Q: What are the target and the starting design?

A: The target is a cytoplasmic protein, or possibly one domain of it, from a candidate division WOR-3 bacterium. The binder is a 94-residue minibinder. Every structure and binding effect described here is computed rather than measured.

Target: MKKVALFTFNTDPVAFAHALLNAIEMRAKGWDAKVVIEGDSVKFVSLLRNETKPFADVWRRARDTGAIDCVCKACARKAGVEPAAIEQDLMLCSEMNGHPSMARFMEQGYEVVVV

Starting design: GILDELKEAAQEIAEANNGGKDVPPVTKEMVESYIEYLASLSKEEKEKFLEERPNGFISQLLRRILEKAKDGVEKKAENPELGKKLRKILDALQ

Structure prediction before any mutation:
Amino acid sequence: MKKVALFTFNTDPVAFAHALLNAIEMRAKGWDAKVVIEGDSVKFVSLLRNETKPFADVWRRARDTGAIDCVCKACARKAGVEPAAIEQDLMLCSEMNGHPSMARFMEQGYEVVVV
Amino acid sequence: GILDELKEAAQEIAEANNGGKDVPPVTKEMVESYIEYLASLSKEEKEKFLEERPNGFISQLLRRILEKAKDGVEKKAENPELGKKLRKILDALQ
């Protein structure tokens, strides 16, 4: 079984949506695929709550399939999106100085992909 | 303290919701943010979470806080600010 952790930093909405689409497909193939939302891409956690935005449906699918591992807590706090993340039942991660740890995923056997 | 107990509860909820698979380690800072969010909600908003998303993470954490309140554990908060927020969560539902 393949294990993939997709870390998103890219602020382009098309790039973000494709990270989500790939995670959804990987999980449909039975892979252990997770998305970790970091940097300025945390803005999409708030923006894509609006179902009229492009890719809002992809965001909802990613959430509903359990693909979202967590949202970087420090990044979300800085961007003011912590409430939006919590409201959507998304975990905040802060295990590495307020941020998610890529090393934790590597130690657990995940391939880390940065988008 | 109550923060440690809620950290353990949050970890258990996260693991259960992810089928027992690896989930982010829950930290005290994460729990504080969850408590801050819950304390910001009105009674109606808390009730809506419990009714519409009973198995969601935040609803389950709210129920764990309510369970611990029956034992008066909000009075054992590690600091006054945590105690105040916990009181706010509990008072809105009485």
């Amino acid at each position: 079984m393949k294990k993939v952790a997709l870390f998103t930093f890219n602020t382009d909405p098309v790039a973000f949506a494709h990270a989500l689409l790939n995670a959804i497909e990987m999980r449909a193939k039975g892979w252990d695929a997770k998305v970790v939302i970091e940097g300025d891409s945390v803005k999409f956690v708030s923006l894509l709550r609006n179902e009229t935005k492009p890719f809002a449906d992809v965001w909802r699918r990613a959430r509903d399939t359990g693909a979202i591992d967590c949202v970087c807590k420090a990044c979300a706090r800085k961007a003011g999106v912590e409430p939006a993340a919590i409201e959507q039942d998304l975990m905040l991660c802060s295990e590495m100085n307020g941020h998610p740890s890529m090393a934790r995923f590597m130690e657990q056997g995940y391939e880390v992909v940065v988008v | 303290g109550i923060l440690d107990e809620l950290k353990e509860a949050a970890q258990e909820i996260a693991e259960a919701n992810n089928g027992g698979k690896d989930v982010p380690p829950v930290t005290k800072e994460m729990v504080e943010s969850y408590i801050e969010y819950l304390a910001s909600l009105s009674k109606e908003e808390k009730e809506k979470f419990l009714e519409e998303r009973p198995n969601g993470f935040i609803s389950q954490l709210l129920r764990r806080i309510l369970e611990k309140a029956k034992d008066g554990v909000e009075k054992k908060a590690e600091n006054p600010e945590l105690g105040k927020k916990l009181r706010k969560i509990l008072d809105a539902l009485q």

Q: How does the binder sit?

A: Its second helix lies against target K73, R77, E82, P83, I86, E87 and L92. The preceding loop runs from target K34 across to S94 and R104, while binder F57 and I58 hydrogen-bond through their backbones to target D89. Each variant is compared with the template, the best design so far.

Q: In that loop, binder P24 rests on target D69, C70 and C93. What does P24V do?

A: It is predicted to be helpful and becomes the template. Valine keeps those contacts and adds target M91, so its branched side chain may fit this partly nonpolar patch better.

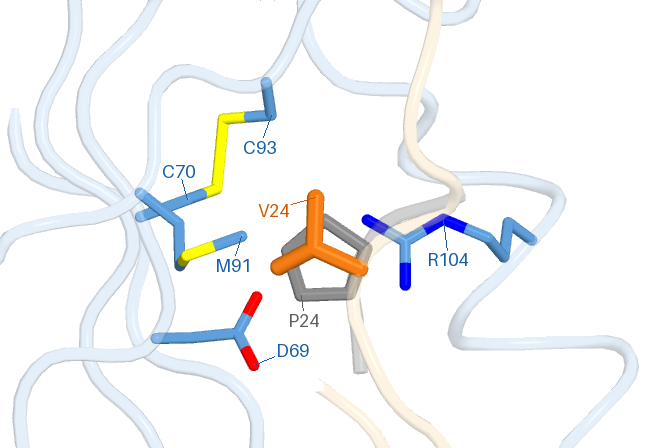
P24V with target D69, C70, M91 and C93, showing the old side chain in gray, the new in orange and the target's residues in blue. Dashes in these pictures mark polar contacts in a single prediction; the text counts only contacts that most of the models share.

Q: Loop residue D22 forms a salt bridge with target K3, sits near like-charged D32, touches Q108 and Y110, and bonds through its backbone to K34. What about D22E?

A: The prediction is harmless, and the template stays. Glutamate keeps the backbone bond and hydrogen-bonds to target Q108. Losing both the K3 attraction and the D32 repulsion may roughly cancel out.

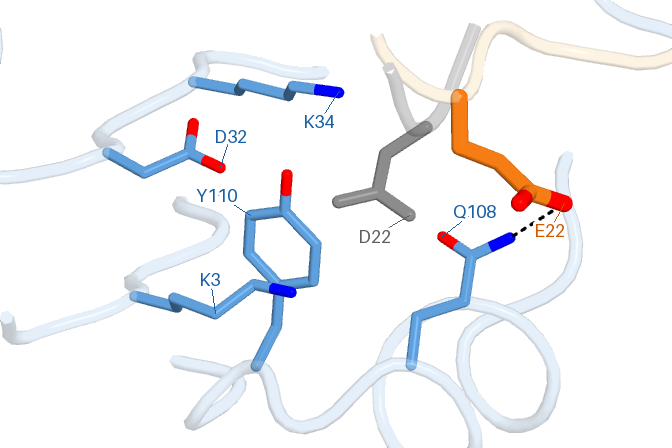
D22E beside target K3, D32, K34, Q108 and Y110.

Q: S33, in the second helix, hydrogen-bonds to target K73, R77 and E82. How does S33Y fare?

A: It is predicted to be very harmful. No reliable binding arrangement emerges, perhaps because a bulky ring cannot fit where serine nestles among charged side chains.

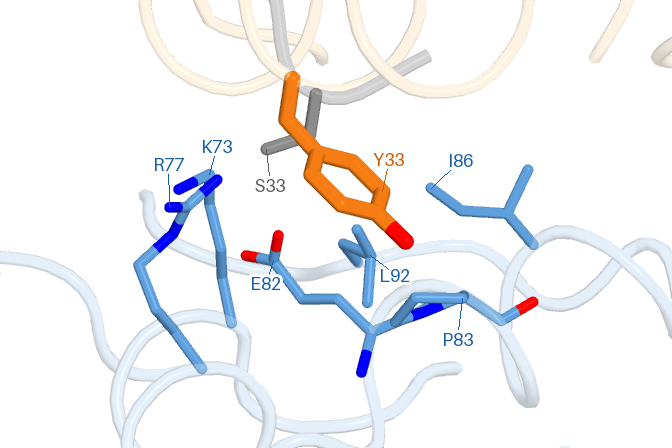
S33Y overlaid on the template's pose, near target K73, R77 and E82.

Q: Binder E29 touches target K73, E36 pairs with R77, R53 pairs with D89, and F57 lies on M91. What happens with E29R, E36V, R53S and F57G together?

A: This combination is expected to be very harmful, leaving the binder's placement uncertain. It removes two salt-bridging side chains and an aromatic ring, but no single substitution can be blamed.

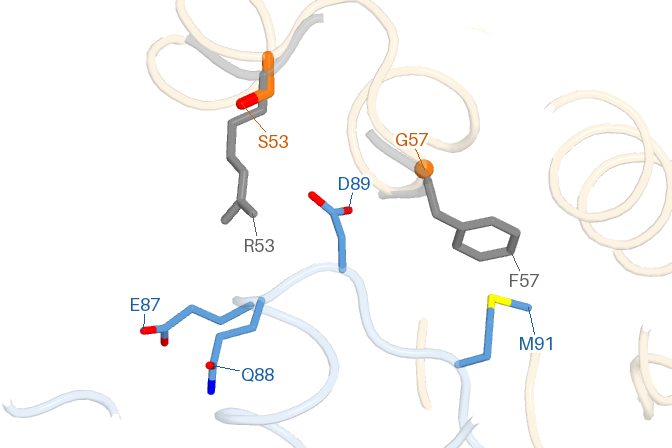
R53S and F57G overlaid on the template's pose, near target E87, D89 and M91.

Q: Binder P25 touches target E95 and R104, T27 bonds to S94, M30 meets M91 and L92, and Y37 covers P83, I86 and E87. What about P25Q, T27K, M30W and Y37K?

A: Together they are predicted to be severely harmful, with no dependable model of the complex. Disturbing the loop and helix at once may cost too much packing, though the individual effects are unknown.

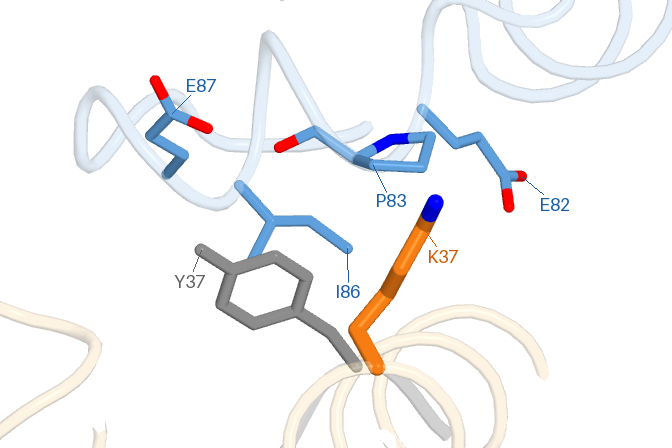
Y37K overlaid on the template's pose, near target P83, I86 and E87.

Q: And Y37F alone, on that same patch?

A: It comes out as harmless in the prediction and is not adopted. Phenylalanine still covers target P83, I86 and E87, suggesting that the hydroxyl adds little.

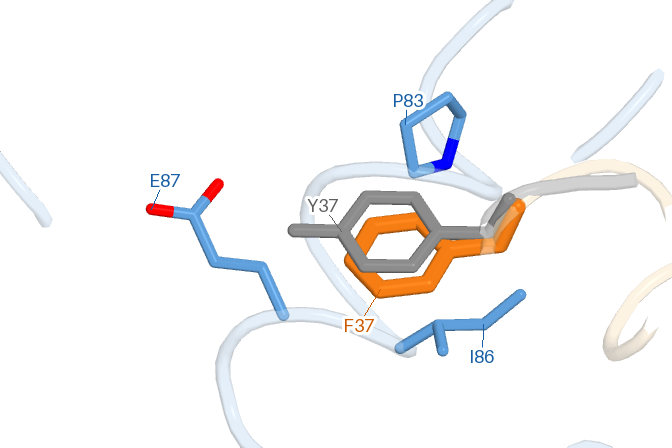
Y37F against target P83, I86 and E87.

Q: Binder Y34 lies against target I86 and L92 and bonds to the L90 backbone. What if Y34F joins P25K, R53I and F57V, at the positions touching target E95, D89 and M91?

A: The set is predicted to be very harmful, and no convincing pose results. It strips a hydroxyl, a salt bridge and two ring-shaped side chains, whose contributions cannot be separated here.

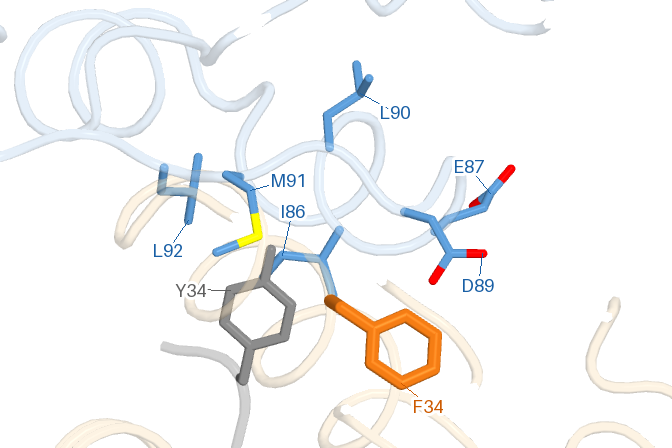
Y34F overlaid on the template's pose, near target I86, L90 and L92.

Q: F49, in the binder's third helix, leans on target E87. What does F49R do?

A: The predictions rate it helpful, making it the new template. Arginine still touches target E87, but also bonds to its backbone and forms a salt bridge with D89. A long, positive side chain probably suits this acidic edge better than a nonpolar ring.

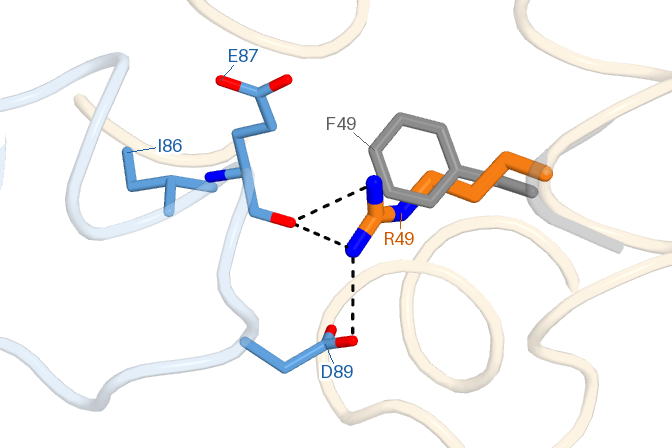
F49R beside target I86, E87 and D89.

Q: E29, early in the second helix, contacts target K73. What about E29P?

A: It is predicted to be harmless, so the template stands. Proline keeps the contact, and is often tolerated near the start of a helix.

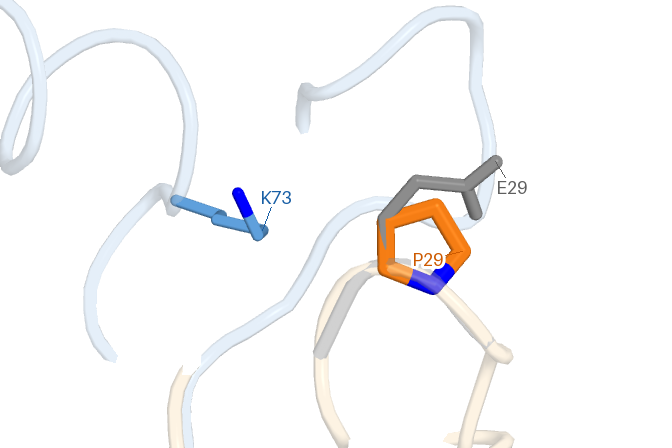
E29P beside target K73.

Q: Loop residue T27 hydrogen-bonds to target S94. How does T27N compare?

A: The computed effect is neutral, and threonine stays. Asparagine also bonds to target S94, so either small polar residue seems to serve.

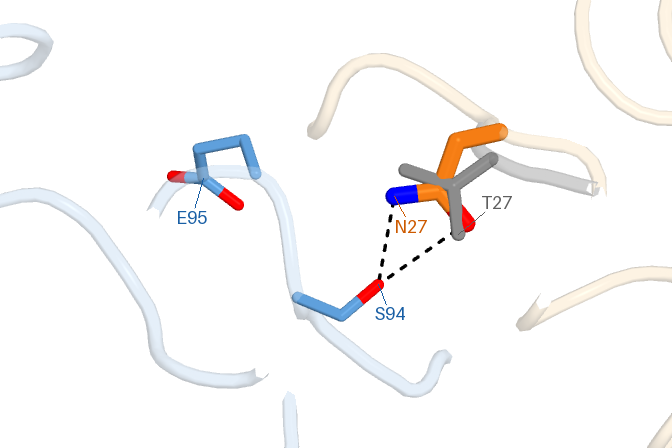
T27N near target S94 and E95.

Q: Y37 still covers target P83, I86 and E87. What does Y37F do now that the template carries R49?

A: Again it is predicted to be harmless and is left out. The ring keeps the same partners, consistent with a dispensable hydroxyl.

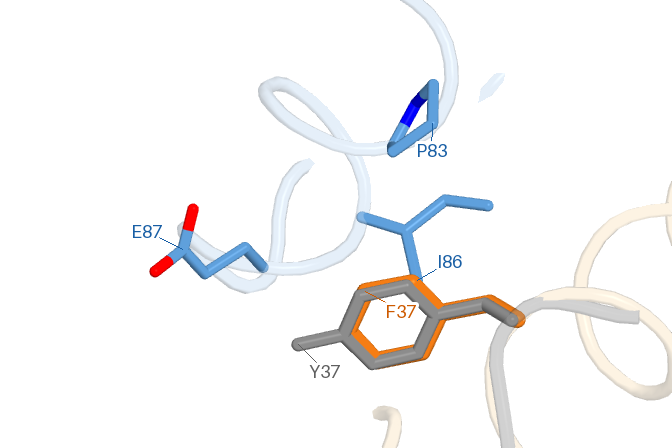
Y37F with target P83, I86 and E87.

Q: Loop residue V26 only grazes target M91. What about V26L?

A: It is modelled as very harmful. Leucine likewise just brushes target M91, while binder D22 loses its contacts with target K3, D32 and Q108. The loop may be displaced, but the contacts do not explain so large an effect.

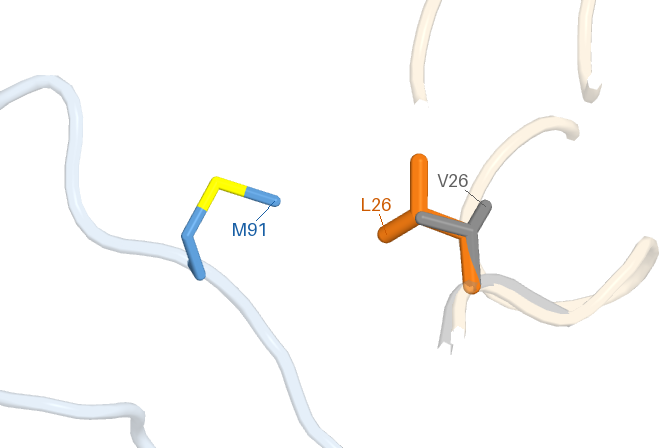
V26L near target M91.

Q: Binder D22 still sits by target K3, D32, K34, Q108 and Y110. M30 touches target L92, C93 and S94, R53 pairs with D89, and binder V73 has no consistent partner. What do D22E, M30D, R53K and V73P do?

A: As a group they are predicted to be helpful, and all enter the template. Binder E22 retains only the backbone bond to target K34, D30 touches L92 and gains a hydrogen bond to S94, K53 skims E87 and D89, and P73 still has no steady contact. The new bond may help, and binder R49 still pairs with target D89, but no substitution can take the credit alone.

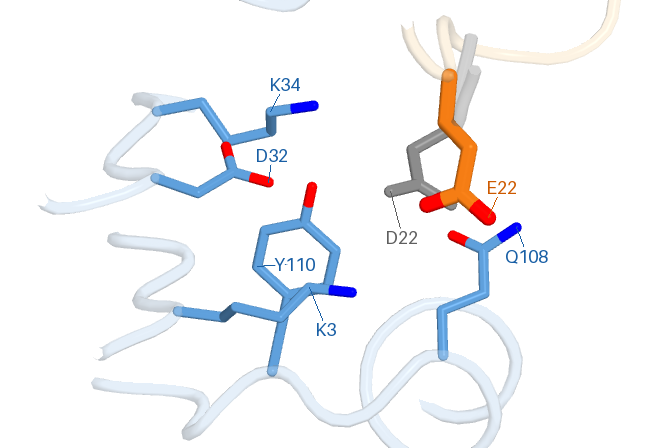
D22E with target K3, D32, K34, Q108 and Y110.

Q: Y34 now bonds to the backbone of target L92 while resting on I86 and L92. What does Y34F do by itself?

A: It is predicted to be harmful, so tyrosine stays. Phenylalanine keeps the packing and adds target M91, but cannot make the hydrogen bond, which likely helps anchor the helix.

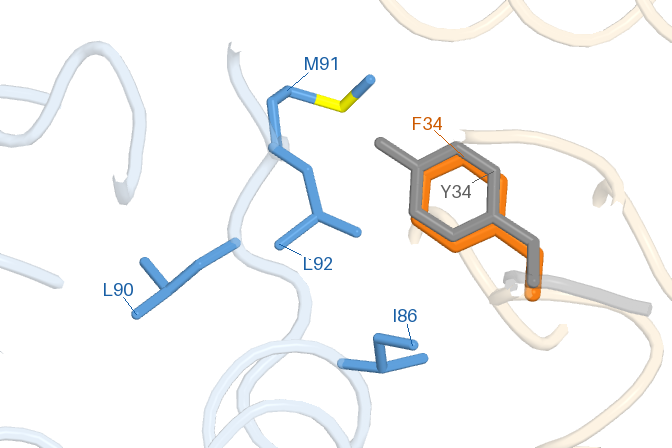
Y34F among target I86, L90, M91 and L92.

Q: Binder V26 skims target M91, S33 bonds to K73, R77 and E82, Y34 holds I86 and L92, and R49 engages E87 and D89. What about V26Q, S33I, Y34G and R49K?

A: The expected result is very harmful, and the binder shifts. Its Q26 touches target M91 and K49 keeps arginine's polar bonds, but I33 trades hydrogen bonds for packing on E82, P83 and I86, and G34 hardly reaches I86. Weaker helix anchoring is a plausible cause, though it is not isolated.

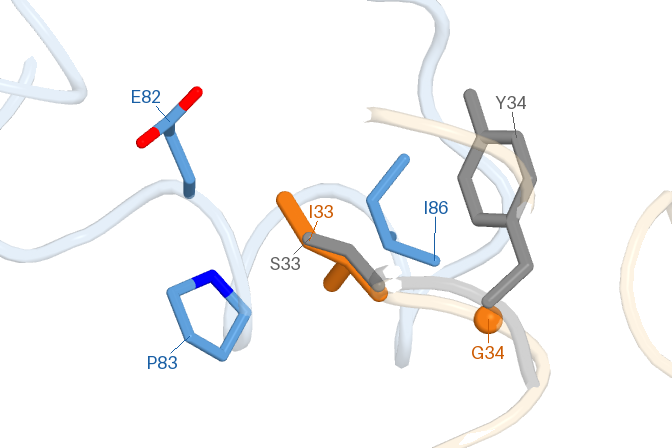
S33I and Y34G near target E82, P83 and I86, with the old binder overlaid on the new pose.

Q: F57, in the fourth helix, rests on target D89 and M91 and bonds to D89 through its backbone. How does F57M fare?

A: It is predicted to be harmful and is not kept. The backbone bond survives but the packing disappears, suggesting that flexible methionine covers this surface less well than a flat ring.

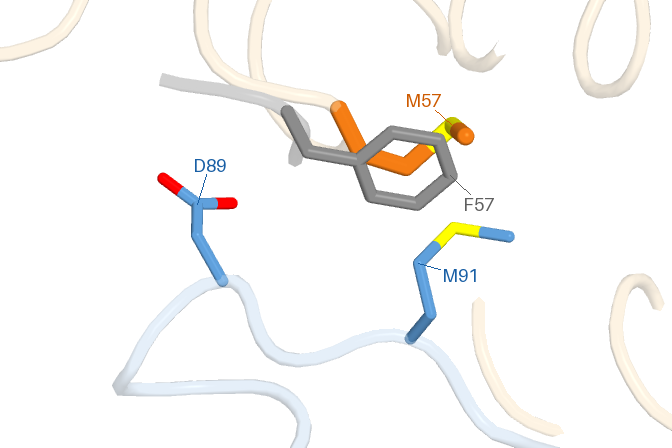
F57M beside target D89 and M91.

Q: Which design is best overall?

A: The one carrying P24V, F49R, D22E, M30D, R53K and V73P. It is predicted to bind far better than the start, with a confidently modelled interface.

Final design: GILDELKEAAQEIAEANNGGKEVVPVTKEDVESYIEYLASLSKEEKEKRLEEKPNGFISQLLRRILEKAKDGPEKKAENPELGKKLRKILDALQ

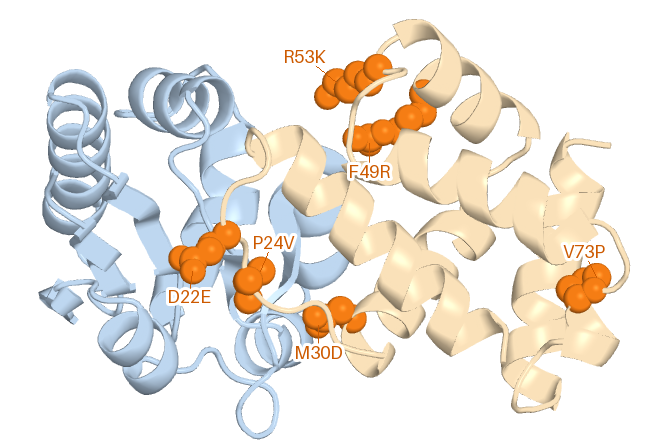
The final complex, with the target pale blue, the binder pale orange and the side chains that differ from the start as orange spheres.

Q: What does this target want from a binder?

A: The predictions favor aromatic packing along target P83, I86, M91 and L92, supported by polar anchors. On the binder, that means tyrosine at 34, whose hydroxyl reaches the target backbone, tyrosine or phenylalanine at 37, and phenylalanine at 57. They also favor small, polar serine at 33 among target K73, R77 and E82, arginine at 49 facing target E87 and D89, and valine at 24 near target C70 and C93.

Binder position 27 accepts threonine or asparagine, 29 tolerates proline, and 22 takes either acid. Aspartate at 30 is supported only as part of a group. The predictions argue against a bulky ring at 33, leucine at 26, losing the hydroxyl at 34 or the ring at 57, and removing several anchors at once.